# Shaping a minibinder against the Tir chaperone CesT

The starting design was a 65-residue minibinder that laid one strand along a strand of its target, the Tir chaperone protein (CesT) from Chlamydiota, and rested its helix against a target helix.

Target: MTPFETLIAELSTEMELPLKPDHHQACRLNFGNDLAVQIDLSADADQVLIGSELGAITVGSYRESILKQALRVNGLSRAPRGTLAFSEKNDSLVLFQYFPLATLNGKKLWEFLQLFLEHSKIWKECLESGEVPHLEEDVEEKGSGFFGLTP

Starting design: MEEIEKLVIYSEKYGGPIGLVEYDPEEDLYDVYQYDPNAGKLVFTFVLNKREAEIAVEVLKELAK

Predicted starting complex, target first:
Amino acid sequence: MTPFETLIAELSTEMELPLKPDHHQACRLNFGNDLAVQIDLSADADQVLIGSELGAITVGSYRESILKQALRVNGLSRAPRGTLAFSEKNDSLVLFQYFPLATLNGKKLWEFLQLFLEHSKIWKECLESGEVPHLEEDVEEKGSGFFGLTP
Amino acid sequence: MEEIEKLVIYSEKYGGPIGLVEYDPEEDLYDVYQYDPNAGKLVFTFVLNKREAEIAVEVLKELAK
Repeated sequence: MTPFETLIAELSTEMELPLKPDHHQACRLNFGNDLAVQIDLSADADQVLIGSELGAITVGSYRESILKQALRVNGLSRAPRGTLAFSEKNDSLVLFQYFPLATLNGKKLWEFLQLFLEHSKIWKECLESGEVPHLEEDVEEKGSGFFGLTP
Repeated sequence: MEEIEKLVIYSEKYGGPIGLVEYDPEEDLYDVYQYDPNAGKLVFTFVLNKREAEIAVEVLKELAK
């Protein structure tokens, strides 16, 4: 088995769900409330990319407000929050996060996925309600570990 | 107007580039990249029209301070 196939098999064990990569080196996980996460192997086979579509963004002032907040969130977090972006079709907000493959096992990936899902859910719910996420600024100081990251 | 053909936003606080805004003349749109500490590099985030790109530059400059 490839290292990626081994990682997905370990994740499958951790989640108690049958998982395997498809022929594109991707694995798609569906959670309730239309929340789905895709796990990809990078083209260089040295990183794992996880991603989720958070919701459609209508043209106008709301999209501009979302853009401002996404830029701020991207710029304030040093890890492991991921990066907000617009989808390839430029019609929805997405969250993605890179991990070095060599540092992962199934347990670590599952722990990171749970944090990723929490972040995704916040944005997804705000997009569904037409709100802009109201996040505390994440200064490098000790947030006591709930959203805080240590170097 | 500042000509936004390729603008790198540096931050002395973070010790390097935190953003890049680059004009694509063929699409008449702006490609935006932001630093991603997990990837260890600037990553592509947004394709924006001119108004949105101006917003992005303003926010990135604010973050760089």

Binder Phe46 sat at the centre, in a hydrophobic patch including target Leu67, Leu71 and Phe86. On one side, binder Gln34 and Asp36 made hydrogen bonds; on the other, binder Arg51 and Glu52 formed salt bridges with target Glu64 and Arg63, respectively. All structures and outcomes here are computed predictions, unverified by experiment. Each trial made replacements in the running best binder, initially the starting design.

## The helix and the central patch

In trial 1, the variant with Pro37 to Val, Glu52 to Arg and Ala56 to Ile showed essentially unchanged predicted binding. Arg52 faced the like charge of target Arg63 but found a salt bridge with target Glu88, while Ile56 reached target Leu67 as well as Leu71. The pose shifted, and gains and losses may have cancelled. The starting design stayed.

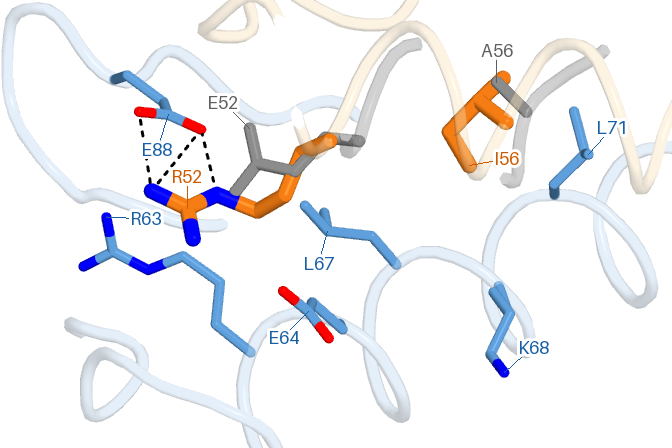
Glu52 to Arg and Ala56 to Ile near target Arg63, Leu67, Leu71 and Glu88, with old side chains gray, new ones orange and target residues blue. The close-ups each come from a single predicted structure, whose polar contacts are dashed; a bond that most other predictions lack is treated as absent in the text.

Introduced in trial 2, Val47 to Ser, Ala56 to Lys and Val59 to Ile produced a large loss in predicted binding. The binder could not be placed reliably. Ala56 had rested against target Leu71, so a charge forced into hydrophobic surroundings is one possible cause.

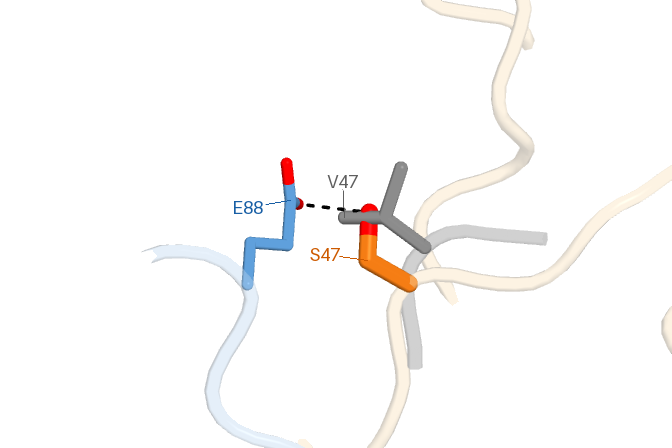
Val47 to Ser, with target Glu88.

Trial 3's variant, with Val32 to Leu, Ala39 to Val and Ala56 to Trp, was predicted to associate far less readily than the running best. Leu32 made no lasting contact, and Val39 only grazed target Tyr98. Trp56 still met target Leu71, but binder Phe46 lost that contact and binder Glu52 lost its salt bridge, suggesting that the bulky ring crowded the centre.

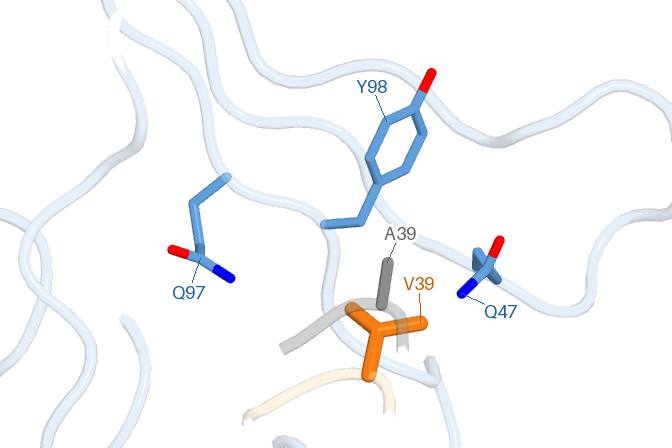
Ala39 to Val, with target Gln47, Gln97 and Tyr98.

In terms of predicted binding, trial 4's Tyr35 to Phe, Leu48 to Ala and Glu52 to Asp were a large step backward. No dependable arrangement emerged. Leu48 had touched target Leu67 and Phe86, and Glu52 had paired with target Arg63, so shortening both may have undermined that side of the patch.

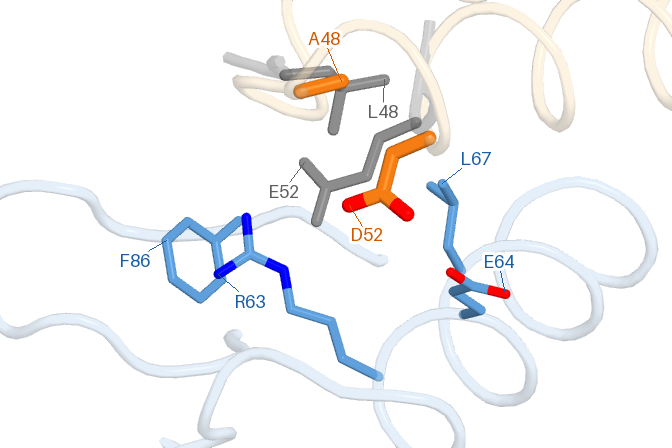
Glu52 to Asp and Leu48 to Ala, with target Arg63, Leu67 and Phe86.

In trial 5, the variant with Thr45 to Val, Phe46 to Met and Ile55 to Leu showed better predicted binding. Val45 kept the backbone hydrogen bond to target Phe86 and added packing against target Ala85, as suits a nonpolar, strand-favoring residue. Met46 covered less of the patch but retained target Leu67, Leu71 and Phe86, while Leu55 kept its predecessor's partners. None can be credited alone; all were carried forward.

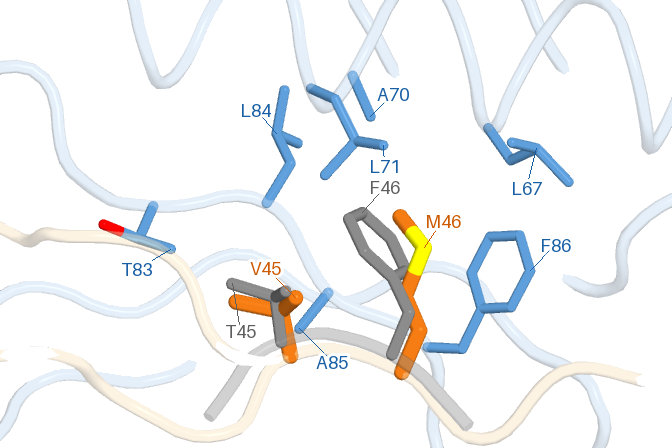
Phe46 to Met and Thr45 to Val, with target Leu67, Leu71, Ala85 and Phe86.

Introduced in trial 6, Tyr14 to Phe and Val59 to Ile produced no appreciable change in predicted binding. Ile59 met target Lys68, Leu71 and Arg72 just as valine had, and position 14 gave up only a glancing contact. Neither replacement was kept.

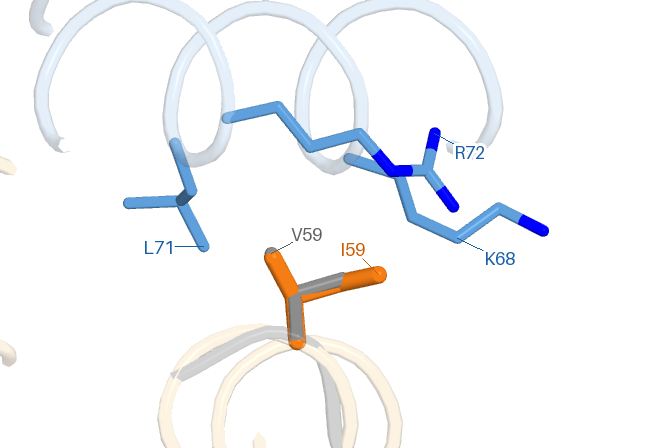
Val59 to Ile, with target Lys68, Leu71 and Arg72.

## The polar flank and the adjoining loop

Trial 7's variant, with Asp36 to Glu and Leu48 to Phe, was predicted to associate far less readily. Glu36 preserved the hydrogen bond to target Thr83. Phe48, however, left target Phe86 for Leu67 and Leu71, and binder Glu52 lost packing nearby, so the larger ring may have fitted poorly.

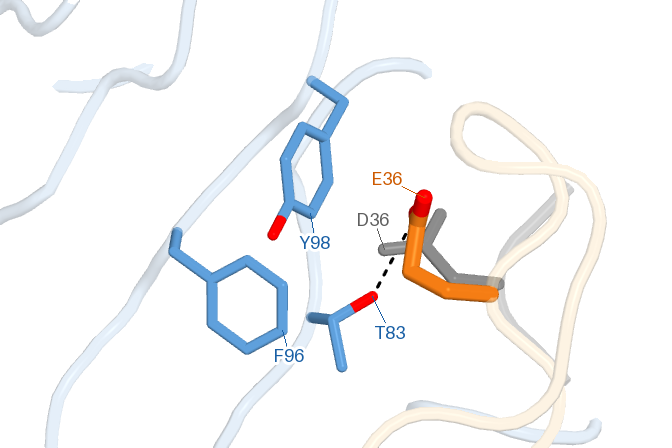
Asp36 to Glu, with target Thr83, Phe96 and Tyr98.

For predicted binding, trial 8's Asp36 to Phe and Ala56 to Arg were a major setback. The complex had no trustworthy structure, leaving the cause uncertain. Phenylalanine cannot make aspartate's hydrogen bond to target Thr83, and arginine would bring a charge beside target Leu67 and Leu71.

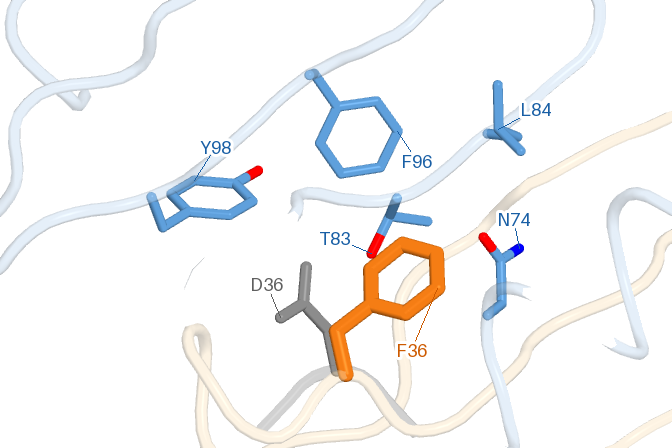
Asp36 to Phe, laid onto the earlier design's pose, with target Asn74, Thr83, Phe96 and Tyr98.

In trial 9, the variant with Gln34 to Leu, Val59 to Ile and Glu62 to Arg showed much poorer predicted binding. Leu34 kept glutamine's packing but lost its hydrogen bonds to target Asn74 and the backbone of target Leu71. Ile59 and Arg62 both lost touch with target Arg72. Since Ile59 had been tolerated earlier, the other replacements seem likelier causes.

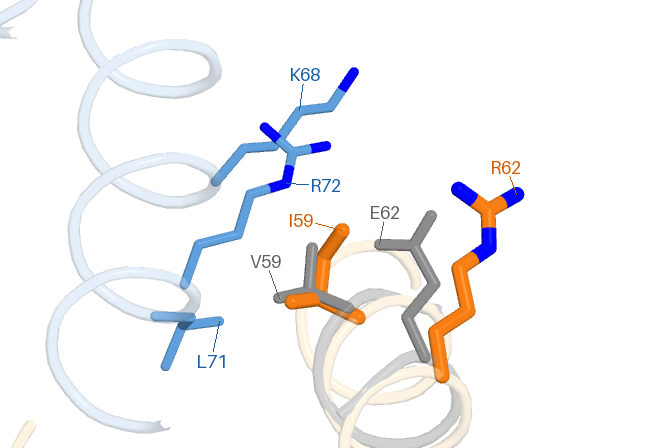
Val59 to Ile and Glu62 to Arg, with target Lys68, Leu71 and Arg72.

Introduced in trial 10, Gln34 to His, Ala39 to Thr and Val59 to Glu produced a loss in predicted binding. His34 kept the bond to target Leu71's backbone but not the one to Asn74, and Thr39 stayed against target Tyr98. Glu59 traded contact with target Lys68 for a salt bridge with Arg72, apparently too little compensation.

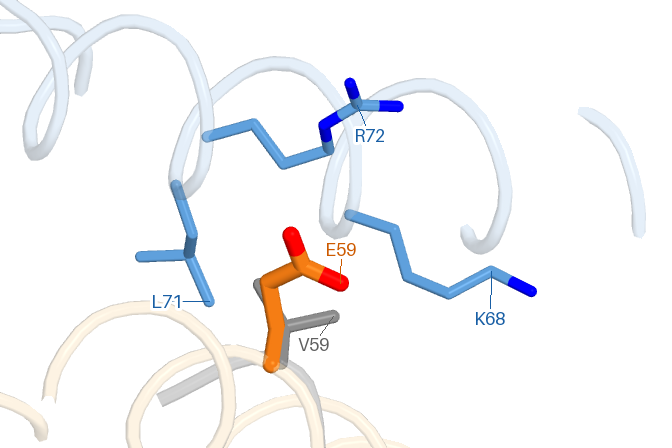
Val59 to Glu, with target Lys68, Leu71 and Arg72.

Trial 11's variant, with Asn38 to Ile and Val47 to Ile, was predicted to associate more readily. Where asparagine had leaned on target Tyr98, Ile38 nestled against target Pro80, Gln97 and Phe99, plausibly burying more nonpolar surface. Ile47 made a backbone hydrogen bond to target Asn90, and binder Asp36 switched partners from target Thr83 to Gln97. This became the running best.

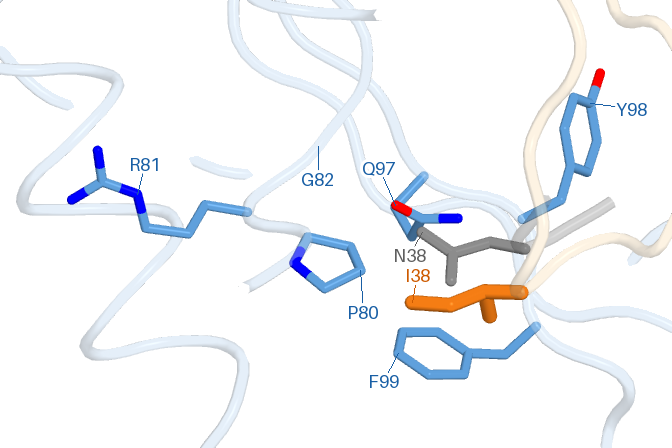
Asn38 to Ile, with target Pro80, Gln97, Tyr98 and Phe99.

## The charged rim

In terms of predicted binding, trial 12's Met46 to Phe, Glu52 to Tyr and Leu55 to Tyr were a large step backward. Phe46 regained target Ala85 as binder Val45 lost it, Tyr55 hydrogen-bonded to target Glu64, and strand pairing grew. Tyr52 gave up the salt bridge with target Arg63, but the contacts do not readily explain so large a drop.

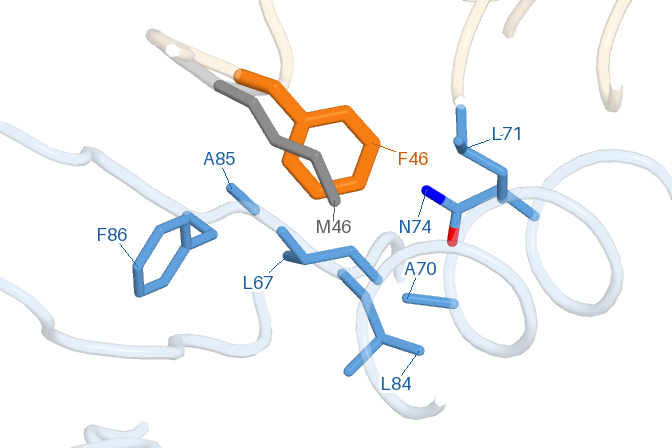
Met46 to Phe, with target Leu67, Leu71, Ala85 and Phe86.

In trial 13, the variant with Gln34 to Ile, Glu52 to Gln and Leu55 to Phe showed poorer predicted binding. Ile34 lacked glutamine's hydrogen bonds, and Gln52 exchanged the salt bridge with target Arg63 for a hydrogen bond to target Glu88. Those losses may have outweighed Phe55's added contact with target Leu67.

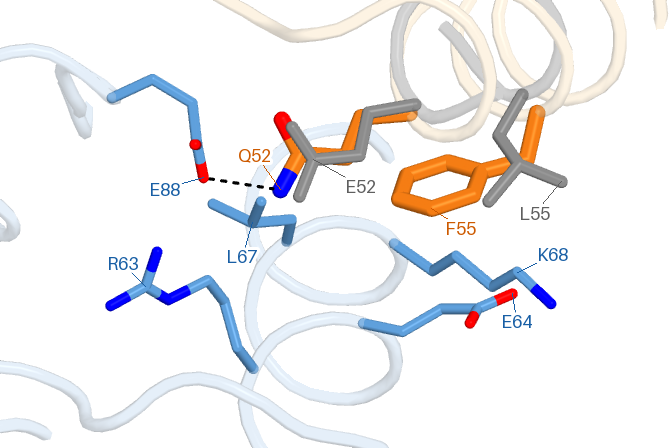
Leu55 to Phe and Glu52 to Gln, with target Arg63, Glu64, Leu67 and Glu88.

Introduced in trial 14, Asp36 to Tyr, Lys41 to Ile and Glu52 to Asp produced a loss in predicted binding. Neither Tyr36 nor Ile41 held a contact, and binder Ile38 slipped off target Gln97 and Phe99. Asp52 still paired with target Arg63 but lay near target Glu64 and Glu88, where repulsion probably counted against it.

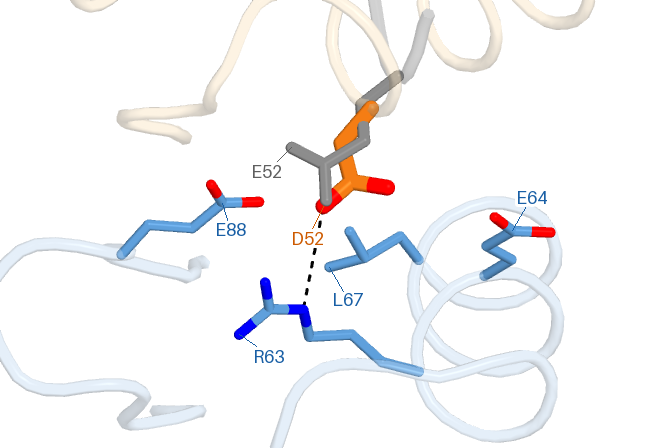
Glu52 to Asp, with target Arg63, Glu64, Leu67 and Glu88.

## The face of the target's sheet

Trial 15's variant, with Gln34 to Trp, Asp36 to Gln and Pro37 to Leu, was predicted to associate far less readily. Gln36 added hydrogen bonds to target Thr83 and the backbone of target Tyr98, while position 37 remained out of contact. Trp34 lost the bonds to target Leu71 and Asn74, which may have mattered more.

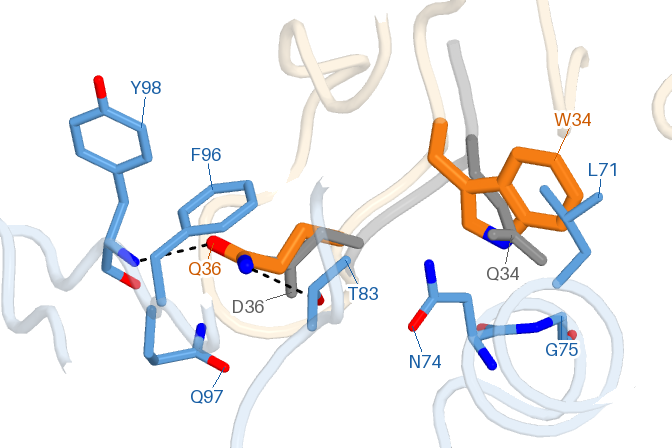
Gln34 to Trp and Asp36 to Gln, with target Leu71, Asn74, Thr83, Gln97 and Tyr98.

For predicted binding, trial 16's Lys6 to Arg, Ala39 to Leu and Phe44 to Leu were an improvement over the running best. Alanine had only brushed the target, whereas Leu39 lay against target Tyr98 and Pro100, both good partners for a nonpolar chain. Arg6 stayed out of contact and Leu44 remained marginal, making Leu39 the likeliest contributor, though it was not tested alone. All were kept.

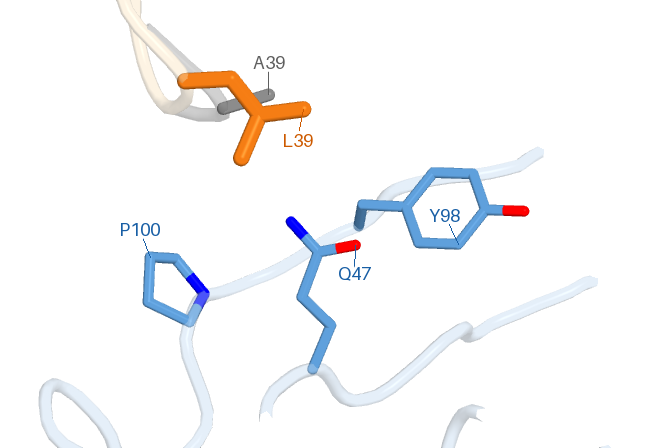
Ala39 to Leu, with target Gln47, Tyr98 and Pro100.

## The whole interface

The best design combined the replacements from trials 5, 11 and 16. Its interface was modelled with confidence, and its predicted binding was far better than the starting design's.

Final design: MEEIERLVIYSEKYGGPIGLVEYDPEEDLYDVYQYDPILGKLVLVMILNKREAELAVEVLKELAK

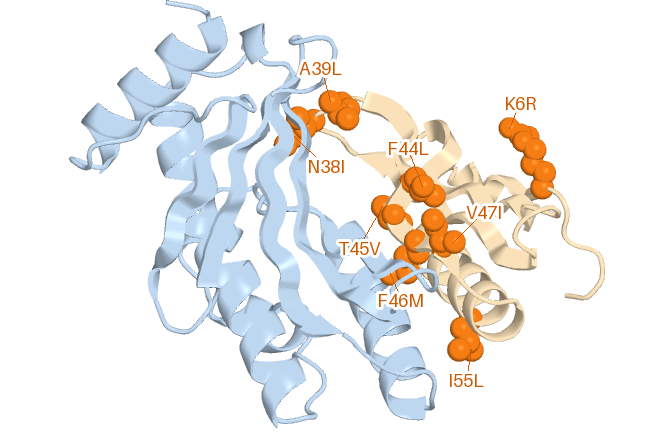
The final complex, with the target pale blue, the binder pale orange and side chains that differ from the start as orange spheres.

The predictions favor a nonpolar binder strand: Val45 and Ile47 pairing with the target backbone at Phe86 and Glu88, and Met46 and Leu48 covering the patch around target Leu67. Aliphatic binder residues extend that cover, with Leu55 and Val59 along the target helix, and Ile38 and Leu39 reaching target Pro80 and the stretch from Gln97 to Pro100.

On the flanks, they favor binder Gln34, whose hydrogen bond to target Asn74 no replacement preserved, and the short, polar Asp36. Binder Arg51, Glu52 and Glu62 complement target Glu64, Arg63 and Arg72, although one variant tolerated arginine at 52.

Because replacements came in groups, the warnings are inferences. The predictions argue against replacing binder Gln34 or Asp36, shrinking or enlarging Leu48, adding aromatic rings at 52 or 55, and putting a positive charge or tryptophan at 56.